The target is a polyhydroxyalkanoic acid system protein from Methylobacterium.

Target sequence: MPKRLTITVPHALGAAEVRRRIDLHMDWAFRRLEAEKIRVEAEDWLGNRRAFSGSGYGQTARVAIQVADDALEVEALVPWMASLFAPVIESVGRHYVGRLLSDEAA

Starting binder sequence: SEEEKAARKLLDKIIKYYEREAKENPSYKEYLELLKKHKNSSALISSVILVFALLGGVFGALFNPDEKPSSIADSLEAFMDFFDN

The predicted pose of the binder on its target:
């Protein structure tokens, strides 16, 4: 049974800027993952929400992001075995999302 | 395979990290016991590979666009320093 993980990262950039940064990098990231034996499917933006799935090694994970003016919410549905890494997934994800939202990419 | 070797090495570092965290946070003890119980299972190793290849693929592109990915094993090796104090 899949397990739900949620990370919320505050920001002061506004939703449009966060979407811009996400869009700028995601096409490149998906091509890279496909080259590494991981199939990725991405939905289009629906408002400020976008969902993805990644499959490989007999397992699938789904991720949905919701961009608000003052926070980015990331929800992941992972296989239960992968959920044993939940504290690590949260720590790594929070670190790098924080880098995305704090760097001078603008 | 190289990605399995890197995944086992990364799993060992994660287990040590959980052992340190469990001293102050008992919720890590259940995770730790399950990881140790399943540490030789191919399903757990496959989970390490999927999770950290996804993390490395997504976040590597965000921070190092000029760095070419060489392999899943190299992506996993990049996370090992994250768990070293």
């Amino acid at each position: 049974m899949p397990k739900r993980l949620t990370i919320t990262v505050p920001h002061a950039l506004g939703a449009a800027e966060v979407r811009r940064r996400i869009d700028l990098h995601m096409d490149w990231a998906f091509r890279r993952l496909e080259a590494e034996k991981i199939r990725v499917e991405a939905e289009d933006w629906l408002g400020n929400r976008r969902a993805f799935s990644g499959s490989g090694y007999g397992q699938t994970a789904r991720v949905a992001i919701q961009v608000a003016d003052d926070a980015l919410e990331v929800e992941a549905l992972v296989p239960w075995m992968a959920s044993l890494f939940a504290p690590v997934i949260e720590s790594v994800g929070r670190h790098y999302v924080g880098r995305l939202l704090s760097d001078e990419a603008a | 395979s190289e990605e399995e070797k890197a995944a086992r090495k990364l799993l060992d570092k994660i287990i040590k990290y959980y052992e340190r965290e469990a001293k102050e946070n008992p919720s890590y003890k259940e995770y730790l016991e399950l990881l140790k119980k399943h540490k030789n299972s191919s399903a757990l190793i496959s989970s390490v590979i999927l999770v950290f290849a996804l993390l490395g693929g997504v976040f590597g592109a965000l921070f190092n666009p000029d760095e070419k990915p060489s392999s899943i094993a190299d992506s996993l090796e990049a996370f090992m320093d994250f768990f070293d104090n």

All structures and effects on binding described here are computed predictions, not experimental measurements.

S47, in the binder's third helix, hydrogen-bonds to target Q59 and touches M81 and A82. Is S47Q predicted to improve binding, or is it a liability?

Result: It is a predicted liability, so the starting design remains the running best. Glutamine keeps the Q59 bond and adds bonds to the backbone of target M81 and A82, but binder A43 and L55 lose contacts. The longer side chain may disturb how the helix sits.

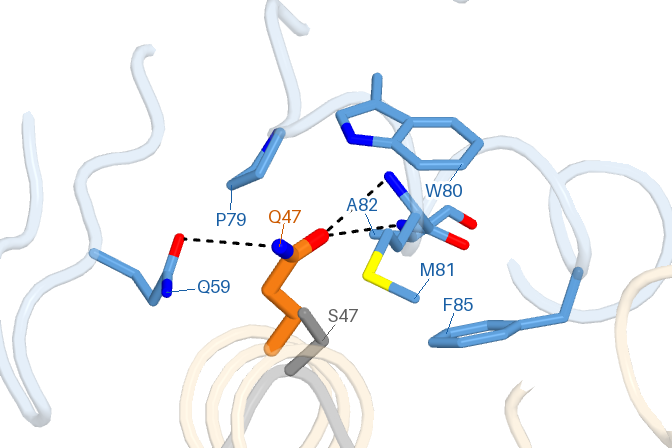
S47Q near target Q59, M81 and A82, with the old side chain gray, the new one orange and target residues blue. In every panel, a dashed line is a polar contact in that particular model; the description keeps to bonds found in a majority of the models.

In the same helix, binder L44 touches target M81 and F85, and binder L54 touches target L33. Would the L44V, L54I variant be expected to bind less well than the running best?

Result: No, comparable binding is predicted, and neither replacement is kept. Valine loses target F85, while isoleucine adds I38. The changes may offset each other, or both may matter little.

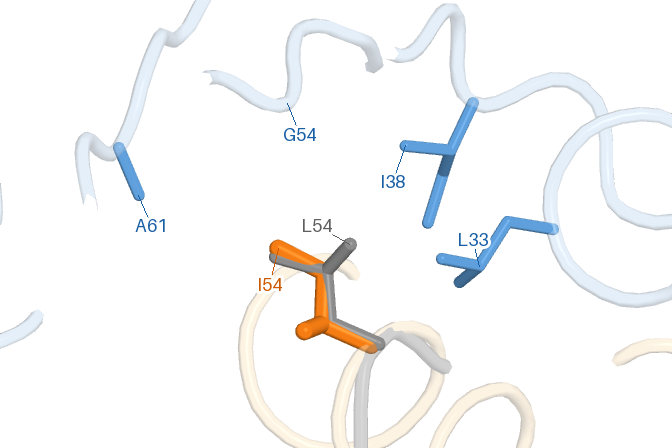
L54I beside target L33 and I38.

Binder F63, in helix 3, rests against target Y96 and R99, and binder F82, in helix 4, against V92. If F63W and F82S are introduced together, what happens to predicted binding?

Result: It stays put, and the pair is set aside. Tryptophan only grazes target H25 and R99, and serine finds no lasting partner, suggesting that neither phenylalanine is essential.

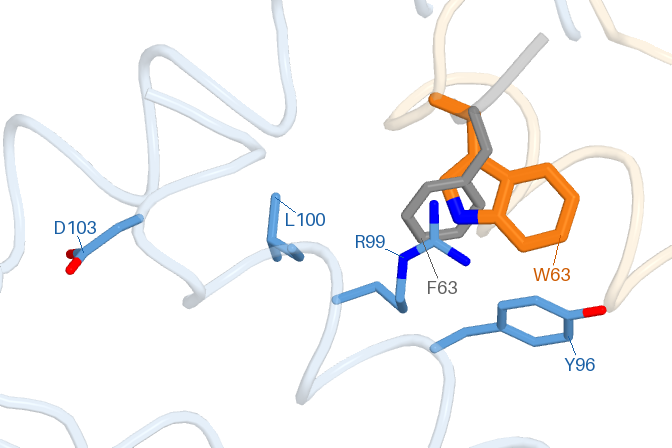
F63W near target Y96 and R99.

F79, in the binder's fourth helix, contacts target V92. True or false: compared with the running best, F79Y changes predicted binding very little.

Result: True, so F79 stays. Tyrosine retains target V92 and also reaches Y96. The ring probably does much the same job with or without a hydroxyl.

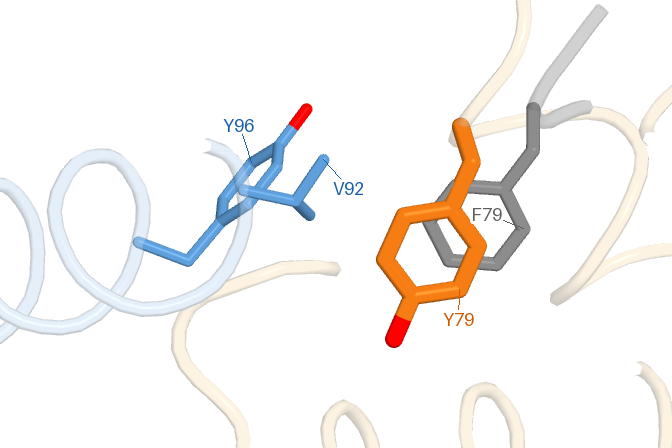
F79Y with target V92 and Y96.

Binder A61, in helix 3, lies against target W28 and A29. Is the predicted effect of A61Y on affinity positive, negative, or null?

Result: Positive, and this design becomes the running best. Tyrosine meets target H25 and W28. Contact between rings may help, but contacts also shift around target F85 and V88, so the cause is uncertain.

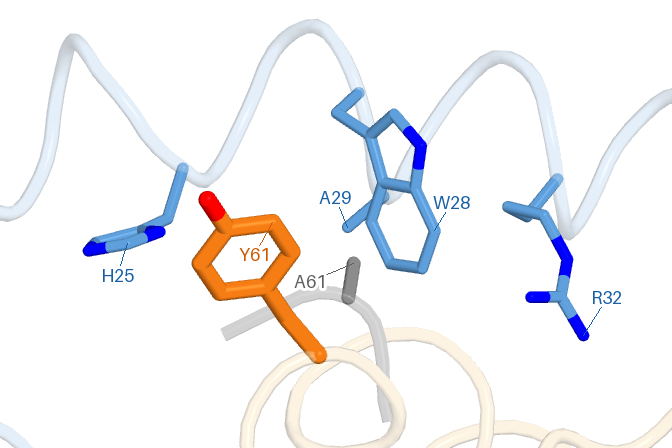
A61Y beside target H25, W28 and A29.

Binder L44 sits against the hydrophobic target residues M81 and F85. Is L44M expected to improve binding, or is it a liability?

Result: Neither; it is predicted to be neutral and is not kept. Methionine holds both contacts and adds target L84. Together with the earlier valine, this suggests that various nonpolar side chains fit here.

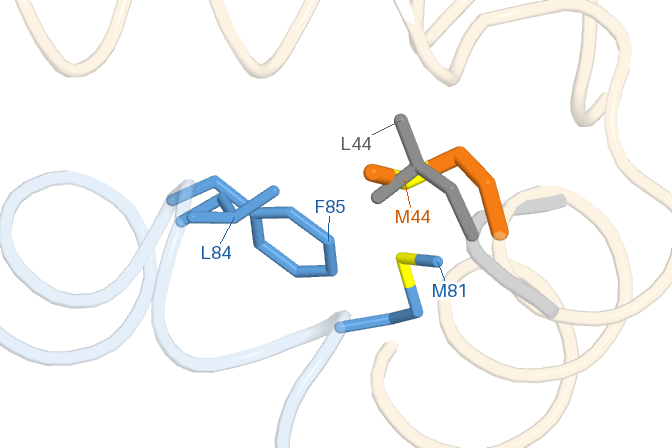
L44M among target M81, L84 and F85.

Binder G57, in helix 3, only brushes target W28, A29 and L33. Would the G57V variant be expected to bind less well than the running best?

Result: Yes, weaker binding is predicted, and glycine stays. Valine makes firmer contact with target A29 and L33, but its branched side chain may crowd a spot where the two helices pass closely.

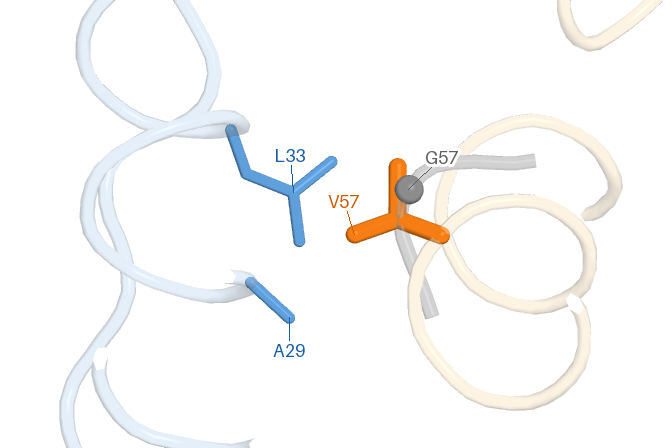
G57V against target A29 and L33.

In the running best, E3 of the binder's first helix lies against target Y57 and hydrogen-bonds to it. What happens to predicted binding with E3M?

Result: It decreases, so E3 is retained. Methionine still touches target Y57 but loses the hydrogen bond, which plausibly accounts for the drop.

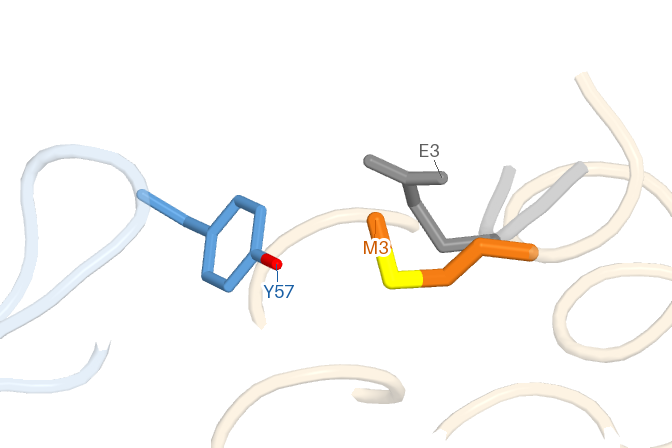
E3M next to target Y57.

Binder L50, in helix 3, contacts target I38, Q59 and T60. True or false: compared with the running best, L50F changes predicted binding very little.

Result: False; predicted binding improves, and L50F joins A61Y in the running best. Phenylalanine spreads across target S55, G56, Y57, Q59, T60 and A61. Its flat ring probably covers these strands and their connecting loop better than leucine does. The gain comes even though binder E3 loses its hold on target Y57.

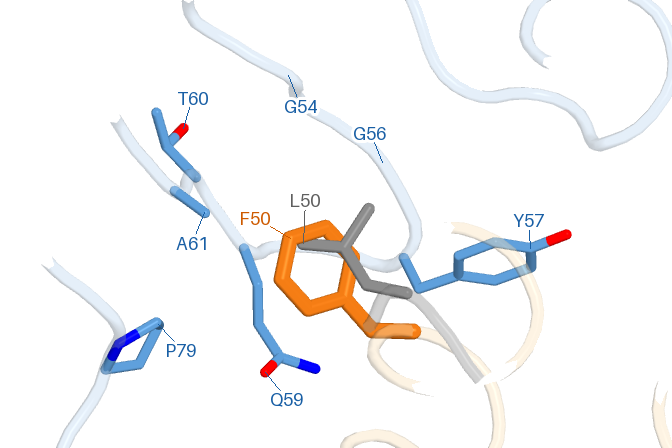
L50F with target G56, Y57, Q59, T60 and A61.

Binder I14, in helix 1, touches target F85, and binder Y31, in helix 2, touches L84, A86 and P87. Is the predicted effect of I14L plus Y31K on affinity positive, negative, or null?

Result: Strongly negative, and both are discarded. Leucine adds target V88, while lysine keeps L84 and P87 but loses A86. Trading a ring for a charge on this nonpolar patch is a plausible cause, though neither replacement is tested alone.

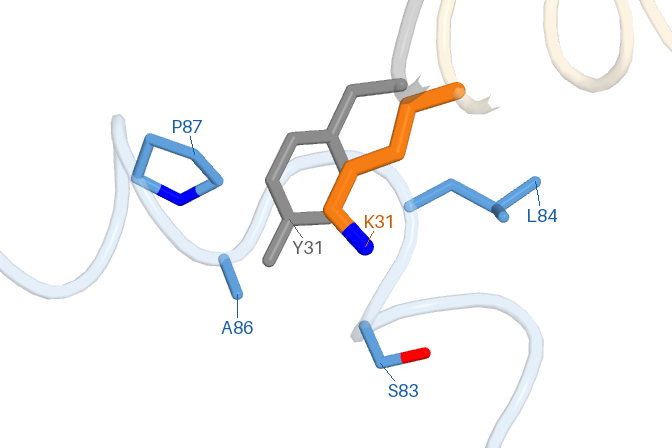
Y31K near target L84, A86 and P87.

Y17, in the binder's first helix, leans on target V88. Is Y17L predicted to improve binding, or is it a liability?

Result: Neither; it is neutral in the prediction, and Y17 stays. Leucine hardly reaches target V88, so this contact appears to contribute little.

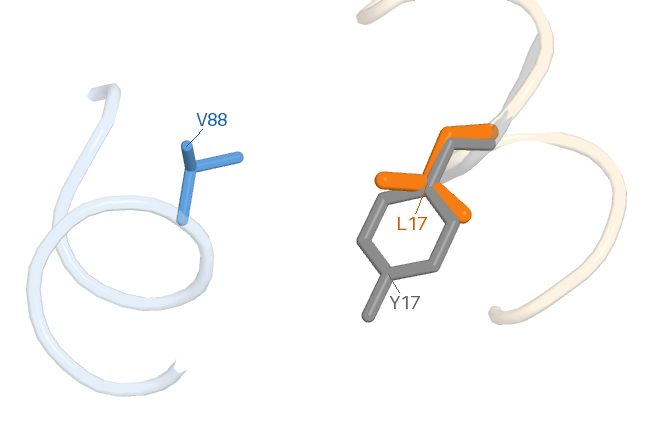
Y17L near target V88.

Binder F50 covers the target's strands around G56 and Q59. Would the F50N variant be expected to bind less well than the running best?

Result: Yes, much weaker binding is predicted, so F50 remains. Asparagine hydrogen-bonds to the backbone of target G56 but gives up the broad packing. The order of phenylalanine, then leucine, then asparagine suggests that this site rewards nonpolar coverage more than a polar bond.

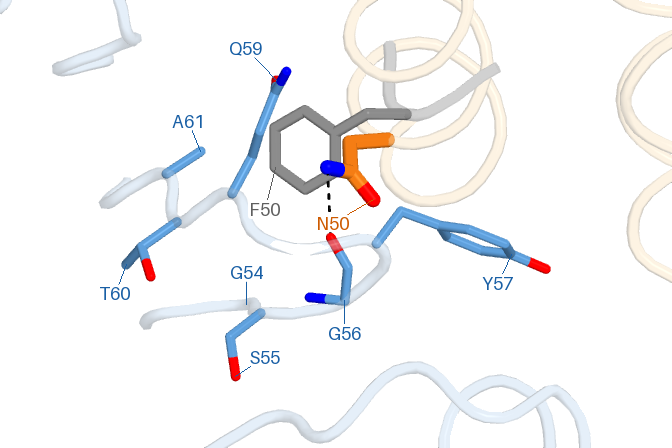
F50N with target S55, G56, Y57 and Q59.

Binder V48, in helix 3, abuts target F85. Suppose V48A is introduced. What happens to predicted binding?

Result: It holds steady, and the running best is unchanged. Alanine still touches target F85, and binder F52 now does too, perhaps making up for the lost bulk.

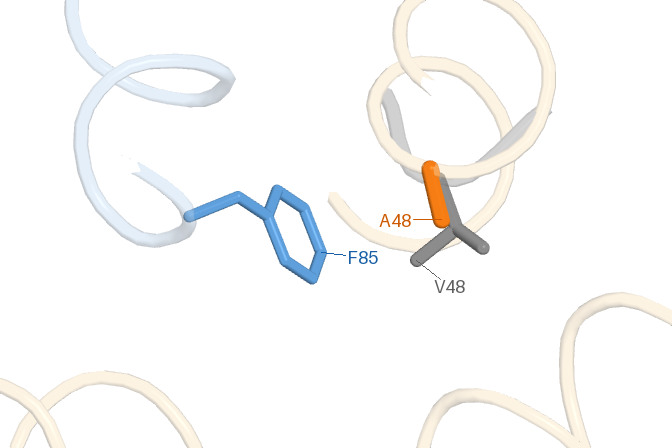
V48A beside target F85.

Binder Y28, in helix 2, rests on target P87, and binder F83, in helix 4, on V88. True or false: compared with the running best, Y28E plus F83W changes predicted binding very little.

Result: False; predicted binding deteriorates, and the pair is dropped. Glutamate scarcely meets target P87, tryptophan keeps V88, and binder Y18 loses its hydrogen bond to the backbone of target L84. Uncovering the proline or crowding V88 could each be responsible.

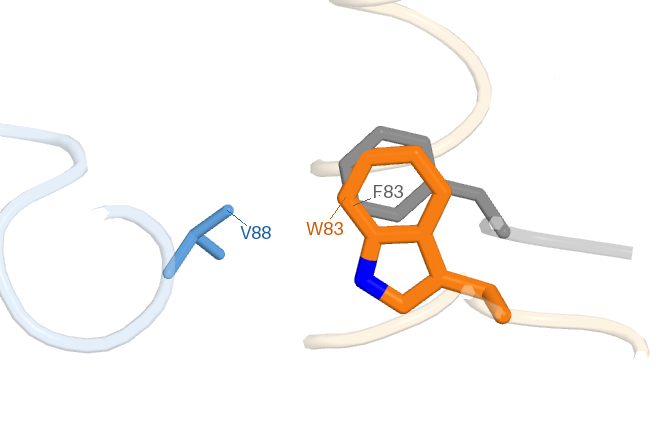
F83W next to target V88.

Binder Y61 lies against target H25 and W28. Is the predicted effect of Y61S on affinity positive, negative, or null?

Result: Null, and Y61 is retained. Serine keeps target W28 but loses H25. The ring therefore seems dispensable, at least with F50 present, and the contacts do not explain why tyrosine earlier outdid alanine.

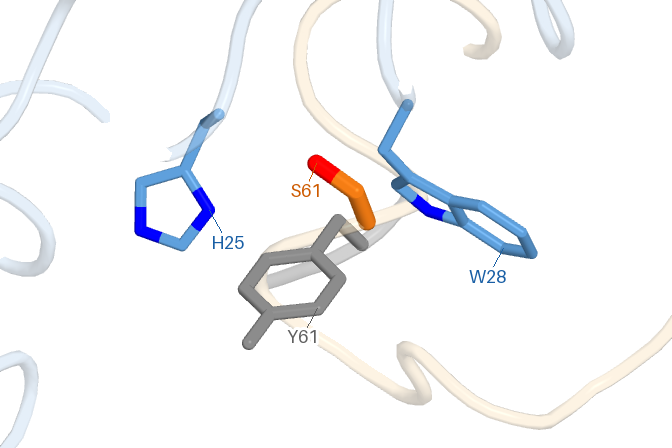
Y61S near target H25 and W28.

Binder V48 contacts target F85, while binder S70, in the loop before helix 4, just skims E36. Are V48L and S70D together predicted to improve binding, or are they a liability?

Result: They improve predicted binding, and both are kept. Leucine stays on target F85, and aspartate has no stable target contact. Leucine may fill the space better, or aspartate may steady the start of helix 4, but their contributions cannot be separated.

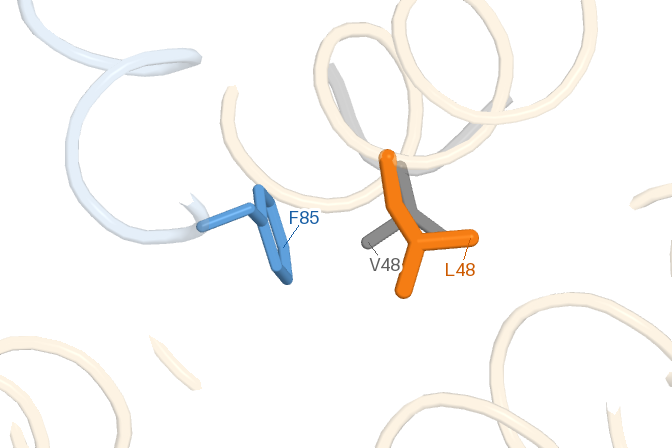
V48L against target F85.

This last design is the best overall. It carries V48L, L50F, A61Y and S70D, is predicted to bind far better than the start, and has a confidently modelled interface.

Final binder sequence: SEEEKAARKLLDKIIKYYEREAKENPSYKEYLELLKKHKNSSALISSLIFVFALLGGVFGYLFNPDEKPDSIADSLEAFMDFFDN

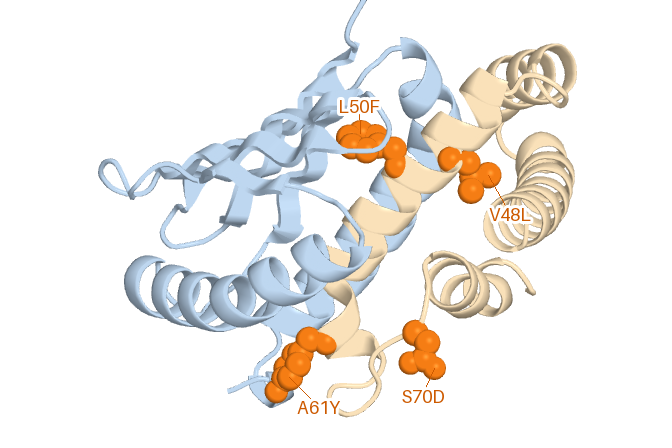
The final complex, with the target pale blue, the binder pale orange and side chains that differ from the start as orange spheres.

For this target, the predictions favor a largely hydrophobic interface built around the binder's third helix. The clearest preference is at binder position 50, where a broad nonpolar ring covers the target's strands from S55 to A61. Small residues do better at binder positions 47 and 57, with serine bonding to target Q59 and glycine leaving room beside target A29 and L33.

The target's helical stretch from M81 to V88 is modelled against nonpolar binder residues, including I14, L44 and L48, and the rings of Y18, Y28 and Y31. Binder positions 17, 44, 61, 63, 79 and 82 tolerate the alternatives tried, although tyrosine is favored over alanine at 61. L48 and D70 are supported only as a pair.

The predictions argue against a small polar residue at binder position 50, extra bulk at 47 or 57, and removing E3 where it bonds to target Y57. Charges in place of binder Y28 or Y31 are also suspect, though each was tried only alongside another replacement.